# Designing a minibinder for an Hpt domain protein

The target is an Hpt domain protein from Desulfovibrionaceae.

Target sequence: MEKEIVDSKFLESMADRRPFMKRMFTVFISQEPKRIQNIRDALTSGDVEKLRHLAHSLKGGAATIGVERVRDCCLQLENACRAGDLHSALALMDHLEEEMRHAYEFMFNYLAEH

Starting binder: GFEEVKKVAKDKGISVPEVLAELIPDLFNKASSMTKEEKDKQVKEIKELIERYKKLEPDKSSKYEFFLEVLESIGKEN

Co-folded model of the target and the binder:
């Protein structure tokens, strides 16, 4: 079984706080596309410390709202940076962008339906 | 209200992130019935608490940063 895009236990725990859940998704959508571009730019420029900081920040936001697949990608990207493995970091960056797209699609659908 | 964050964490023996996961939604739900001054005061107090714990728990700083972003969004709402 693959991990869900957003943890269903987290969603259920927030069922009686739907307007707040919508606020958290809205904040995530508004902030993280810029962070993704900044992560890509840091990777392309070889700025490993900036890359690690940005990935750490995205990891924390993703963990807070149950976007576990994004959190896991961010952790792997941090680890690749720590090991100095920029080839793996490039592949992980492509995967992170794909998982962010899935997360945005889920969140936009959630906001439209609720 | 707004003083409950510190008291609840202490009384329940739970972490501040766990208290915030319960109390920020409560502020969000009440914000439309508050005056701007009441809302600004509560937002400021919760922000100060978050900033203090962010310094004490640097390994959780990104989660606290996300909560600050959510709180800022609440404070800007009309």
């Amino acid at each position: 079984m693959e991990k869900e895009i957003v943890d269903s236990k987290f969603l259920e725990s927030m069922a009686d706080r739907r307007p707040f859940m919508k606020r958290m998704f809205t904040v995530f959508i508004s902030q993280e596309p810029k962070r993704i571009q900044n992560i890509r730019d840091a990777l392309t420029s070889g700025d490993v410390e900036k890359l690690r900081h940005l990935a750490h920040s995205l990891k924390g936001g993703a963990a807070t709202i149950g976007v576990e697949r994004v959190r896991d990608c961010c952790l792997q990207l941090e680890n690749a940076c720590r090991a100095g493995d920029l080839h793996s970091a490039l592949a992980l960056m492509d995967h992170l962008e794909e998982e962010m797209r899935h997360a945005y699609e889920f969140m936009f659908n959630y906001l439209a339906e609720h | 209200g707004f003083e409950e964050v510190k008291k609840v964490a202490k009384d329940k023996g739970i972490s501040v992130p766990e208290v915030l996961a319960e109390l920020i939604p409560d502020l969000f739900n009440k914000a439309s019935s508050m005056t701007k001054e009441e809302k600004d005061k509560q937002v400021k107090e919760i922000k100060e608490l978050i900033e203090r714990y962010k310094k004490l728990e640097p390994d959780k700083s990104s989660k606290y940063e996300f909560f600050l972003e959510v709180l800022e969004s609440i404070g800007k709402e009309n």

Every structure and binding outcome here is predicted from modeled complexes of target and binder, rather than measured.

## Around the target's Arg17, Phe20 and Arg23

What is the expected affinity change when the binder takes the swap Glu22→Trp?

Prediction: A decrease. Binder Glu22, on helix 2, only grazes target Arg17, yet the mutant has no reliable bound model. So faint a contact doesn't explain the loss. The starting design remains the current lead.

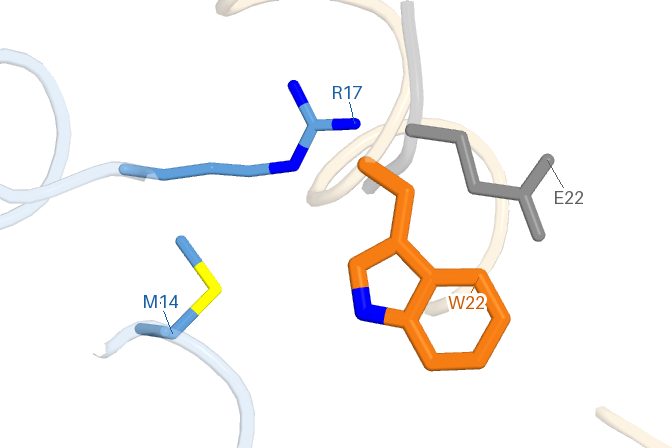
Binder Glu22→Trp near target Met14 and Arg17, with the old side chain in gray, the new one in orange and target residues in blue. In every panel, a dashed line is a polar contact in that particular model; the discussion ignores those that don't recur across predictions.

In what direction, if any, would Ser73→Trp move binding?

Prediction: Downward. Binder Ser73, on helix 4, hydrogen-bonds to target Arg23, including through the backbone. With tryptophan, the binder's placement becomes uncertain, perhaps because a bulky ring cannot stand in for a small hydroxyl group.

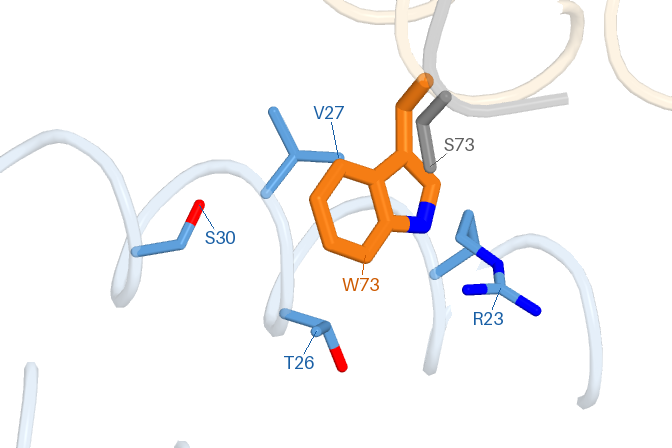
Binder Ser73→Trp with target Arg23, Thr26, Val27 and Ser30.

Is binding preserved in the mutant carrying Phe28→Tyr and Val70→Asp?

Prediction: No, it's reduced. Binder Phe28, on helix 2, rests against target Pro19, Phe20 and Arg23, while binder Val70, on helix 4, meets target Phe20, Met24 and Val27. The mutant yields no convincing complex. A charge in that greasy patch is plausibly costly, but the two effects can't be separated.

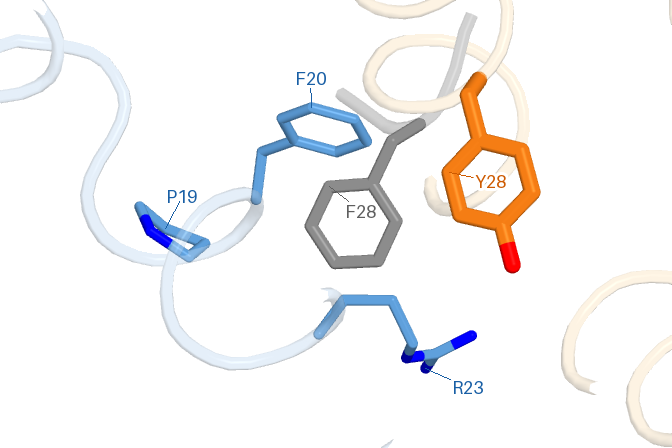
Binder Phe28→Tyr, overlaid on the current lead's pose, with target Pro19, Phe20 and Arg23.

Is the Phe28→Leu mutant predicted to be the better binder?

Prediction: No, it's comparable. Leucine covers the same target Pro19, Phe20 and Arg23, suggesting that an aromatic ring is optional. Elsewhere, binder Ser62 loses its packing against target Ser57, and binder Val70 against target Phe20. The current lead stays.

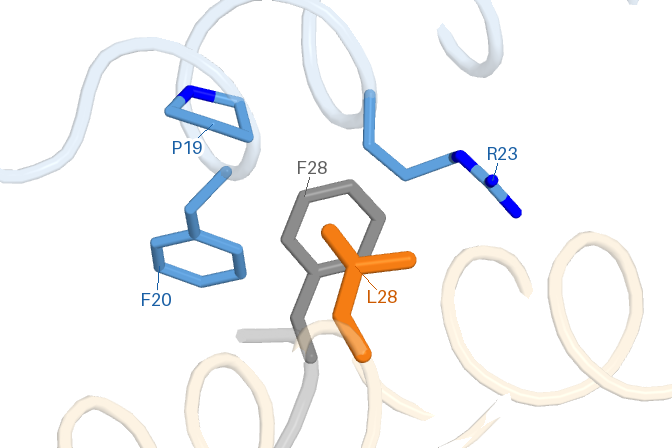
Binder Phe28→Leu with target Pro19, Phe20 and Arg23.

## The hydrophobic center and its rim

Does binding rise after Phe66→Leu?

Prediction: No, it falls. Binder Phe66, on helix 4, nestles among target Met24, Val27, Phe28, Gly61, Thr64 and Ile65. The leucine version can't be placed with confidence. Although still hydrophobic, it probably fills this broad site too poorly.

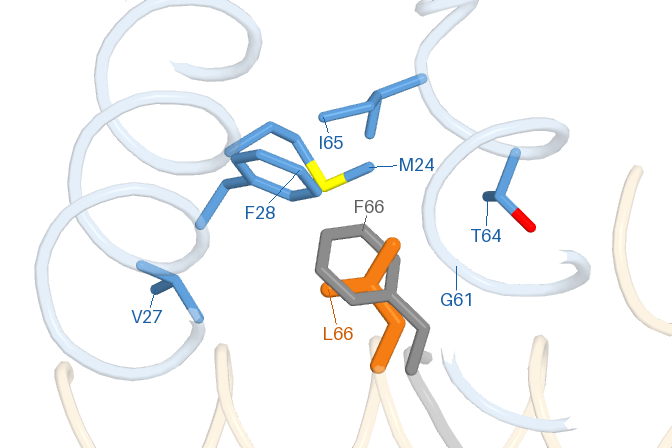
Binder Phe66→Leu with target Met24, Val27, Phe28, Gly61, Thor64 and Ile65.

What affinity change is expected from Phe28→Trp together with Ser73→Trp?

Prediction: A decrease. Both original binder residues contact target Arg23, and no dependable complex emerges with large rings in their place. Ser73→Trp is already unfavorable alone, so this says little about the other swap.

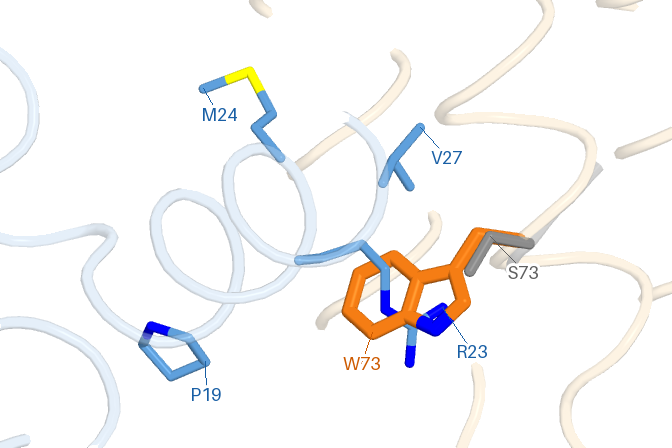
Binder Ser73→Trp in the double mutant, overlaid on the current lead's pose, with target Pro19, Arg23, Met24 and Val27.

Which way, if any, would Phe28→Trp alone move binding?

Prediction: Downward. The bound arrangement is again uncertain. The spot beside target Pro19, Phe20 and Arg23 accepts phenylalanine or leucine, so tryptophan may simply be too big.

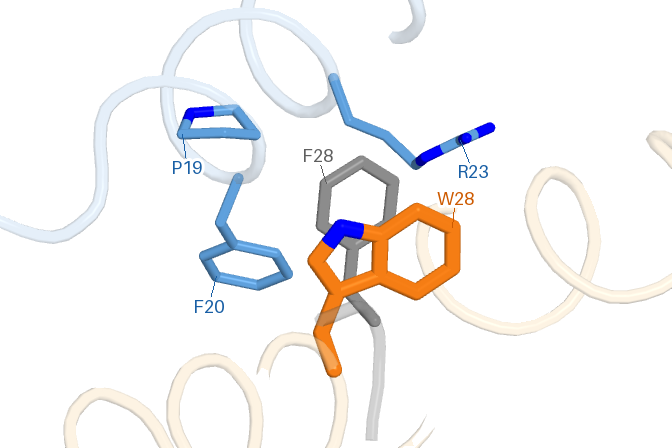
Binder Phe28→Trp with target Pro19, Phe20 and Arg23.

## Helix 4 beside the target's His56

Is binding preserved in the Ser62→Gly mutant?

Prediction: Preserved and greatly improved. Binder Ser62 sits against target His56 and Ser57, whereas glycine only brushes those two and target Gly60 and Gly61. The gains appear among its neighbors: target His56 picks up a backbone hydrogen bond with binder Asp59 and a hydrogen bond with binder Ser61, and binder Lys63 settles against target Gly60. Removing the side chain likely lets the helices fit more closely. This mutant becomes the current lead.

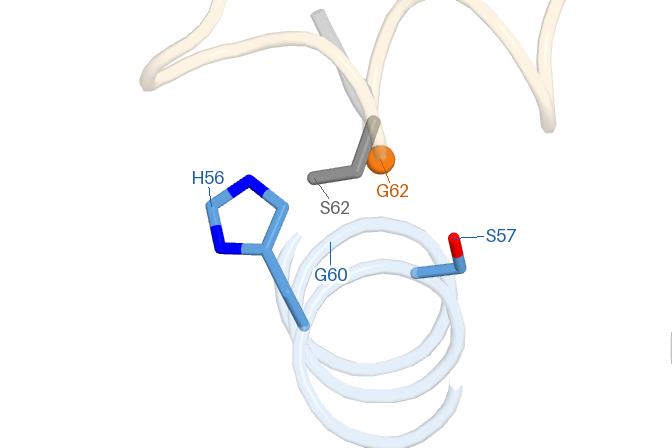
Binder Ser62→Gly with target His56, Ser57 and Gly60.

## Charges on helix 2 and the loops

Is Asp26→Glu, added to the Gly62 design, predicted to make a better binder?

Prediction: No, a comparable one. Neither acid makes a lasting target contact from this helix 2 position, so the extra length seems to offer nothing. The swap isn't kept.

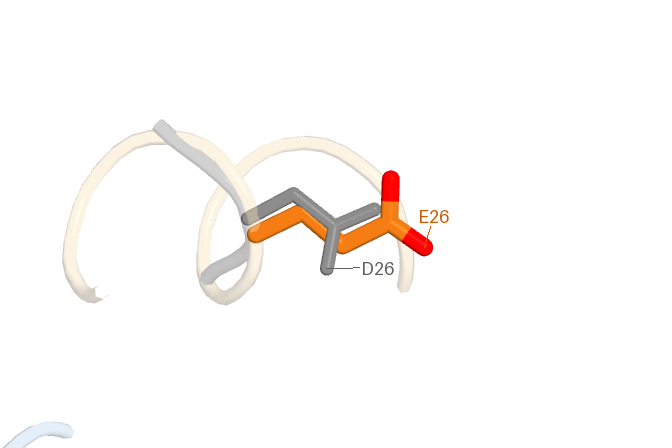
Binder Asp26→Glu, with no target residue near enough to draw.

Does binding rise after Pro25→Glu?

Prediction: Yes, it rises. Binder Pro25, on helix 2, lies against target Arg17 and Phe20. Glutamate keeps that packing and adds a salt bridge to the same arginine, a likely source of the gain. Removing a proline may also ease the helix. The current lead now carries Glu25 and Gly62.

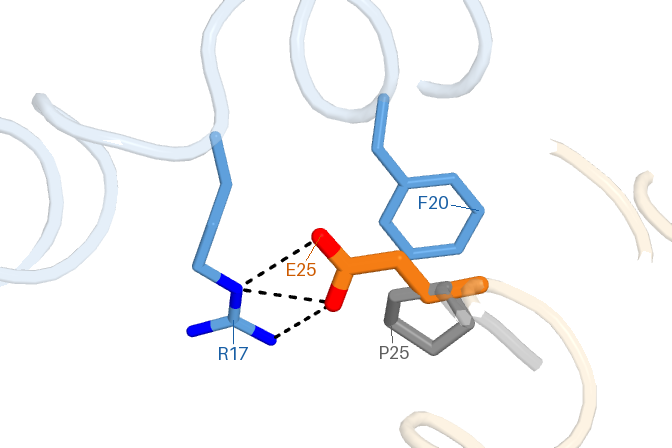
Binder Pro25→Glu with target Arg17 and Phe20.

What is the expected affinity change for Glu77→Asp?

Prediction: A large decrease. Binder Glu77, in the loop after helix 4, forms a salt bridge with target Arg23, and the mutant has no trustworthy bound model. Aspartate keeps the charge with less reach, which may matter in this particular sequence background.

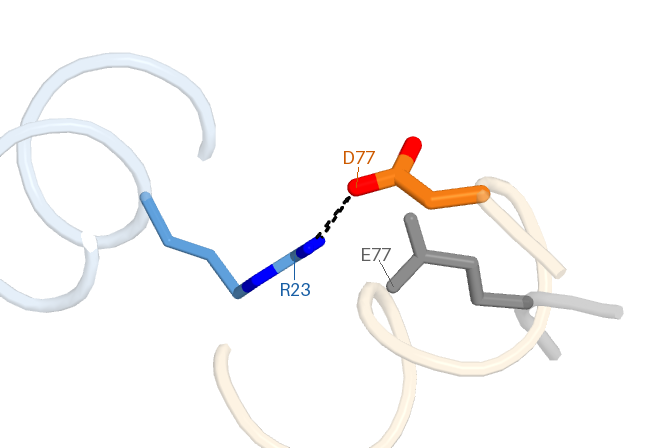
Binder Glu77→Asp with target Arg23.

In what direction, if any, would Glu22→Asn move binding?

Prediction: Sharply downward. Binder Glu22 has no persistent target contact in the current lead, yet asparagine leaves the complex poorly defined. The contacts don't explain this, though lost charge or a less stable helix could contribute.

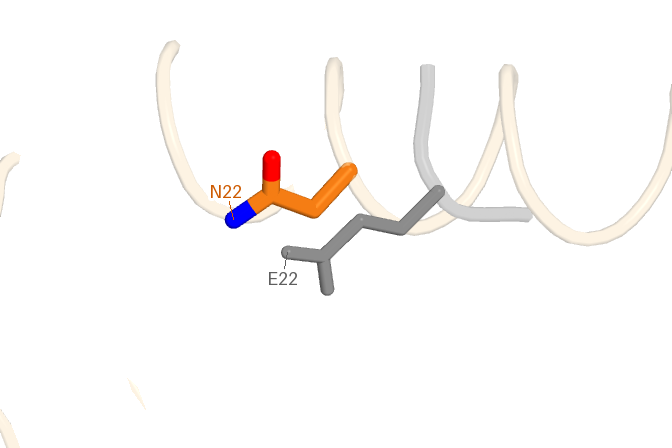
Binder Glu22→Asn, overlaid on the current lead's pose, with no target residue near enough to draw.

Is binding preserved with Asp59→Gly?

Prediction: No, it's greatly reduced. Binder Asp59, in the loop before helix 4, now only skims target His56, and the mutant can't be positioned reliably. That contact hardly accounts for the drop; glycine may make the loop too flexible.

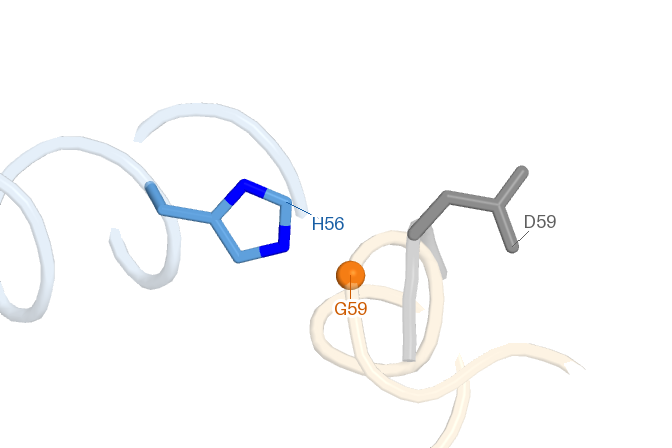
Binder Asp59→Gly with target His56.

## Across the face of helices 2 and 4

Is the mutant combining Phe28→Leu and Glu77→Asp predicted to be the better binder?

Prediction: Yes, it's better. Binder Leu28 keeps the packing against target Pro19, Phe20 and Arg23, and binder Asp77 keeps the salt bridge to that arginine. Target Phe20 gains a contact with binder Ala21 and loses one with binder Val70.

Alone, Phe28→Leu is neutral in the starting design, and Glu77→Asp is strongly unfavorable in the Glu25 and Gly62 design. Both positions meet target Arg23, so perhaps leucine permits a shift that suits the shorter acid. Both swaps join the current lead.

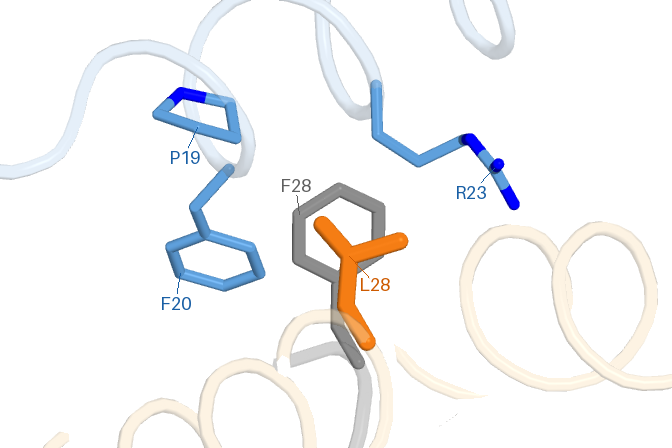
Binder Phe28→Leu in the double mutant, with target Pro19, Phe20 and Arg23.

Does binding rise after Ile74→Glu?

Prediction: No, it falls steeply. Either side chain at this helix 4 position makes only glancing contact with target Arg23, so glutamate earns no salt bridge. Meanwhile, binder Ile24 loses its packing against target Phe20. Binder Ile74 may help hold the helices in their binding arrangement.

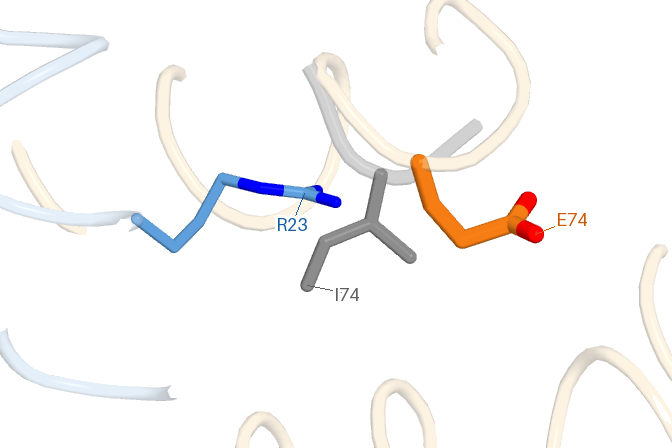
Binder Ile74→Glu with target Arg23.

What affinity change is expected from Ser61→Phe plus Phe66→Ser?

Prediction: A large decrease. In the current lead, binder Ser61 hydrogen-bonds to target His56, and binder Phe66 fits among target Met24, Phe28, Gly61, Thr64 and Ile65. The mutant gives no credible complex. Both helix 4 positions lose the chemistry behind those contacts, so either swap or both could be responsible.

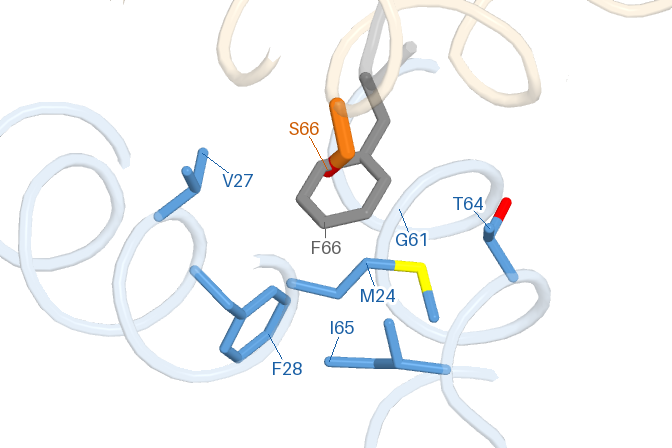
Binder Phe66→Ser, overlaid on the current lead's pose, with target Met24, Val27, Phe28, Gly61, Thr64 and Ile65.

Which way, if any, would Glu22→Leu with Glu25→Gln move binding?

Prediction: Far downward. Binder Leu22 grazes target Arg17 just as glutamate does. Binder Gln25 still lies against target Arg17 and Phe20, but its neutral amide loses the salt bridge. Less negative charge near that arginine is a plausible cause, though neither swap is tested alone.

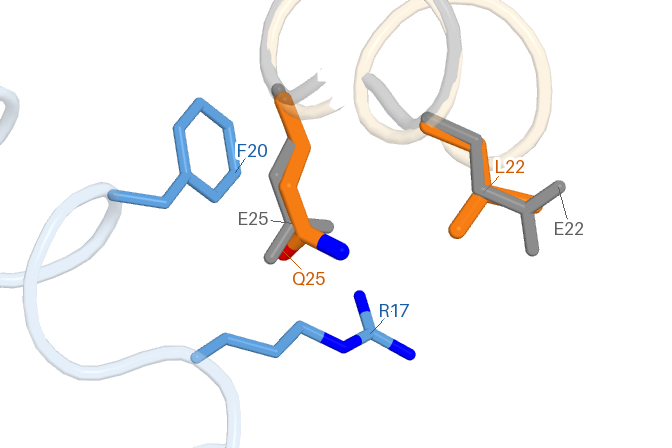
Binder Glu25→Gln and Glu22→Leu with target Arg17 and Phe20.

## What this target wants from a binder

The best design carries Pro25→Glu, Phe28→Leu, Ser62→Gly and Glu77→Asp. It is predicted to bind far better than the start, with a confidently modeled interface.

Final binder: GFEEVKKVAKDKGISVPEVLAELIEDLLNKASSMTKEEKDKQVKEIKELIERYKKLEPDKSGKYEFFLEVLESIGKDN

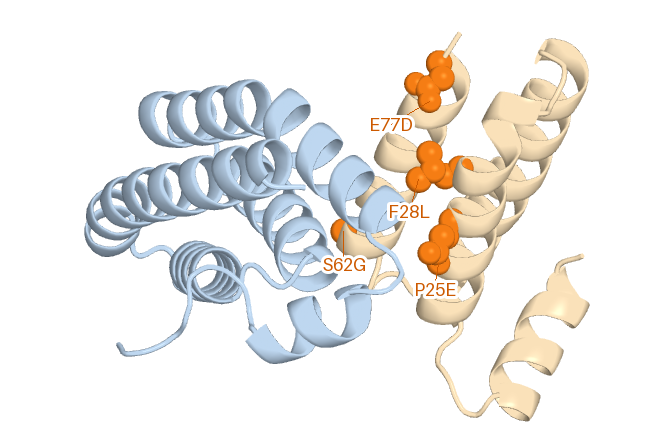
The final complex, with the target in pale blue, the binder in pale orange and side chains that differ from the start as orange spheres.

The predictions favor a hydrophobic center built on binder Phe66, flanked by binder Phe67 against target Thr64 and binder Val70 against target Val27. Binder Ala21, Ile24 and Leu28 cover target Phe20. Near target His56 and Ser57, the models prefer glycine at binder position 62, with binder Ser61 and Glu65 supplying hydrogen bonds.

Around that center, they favor acids facing the target's arginines: binder Glu25 with target Arg17, binder Glu69 with target Arg35, and binder Asp77 with target Arg23, which also hydrogen-bonds to the binder's small Ser73. Aspartate at binder position 77 fares well only alongside Leu28.

On the binder, the predictions argue against tryptophan at 22, 28 or 73, a smaller side chain at 66 and, less certainly, a charge at 70. They also favor keeping its Glu22, Asp59 and Ile74, where the swaps tried are costly even though these residues make little contact with the target.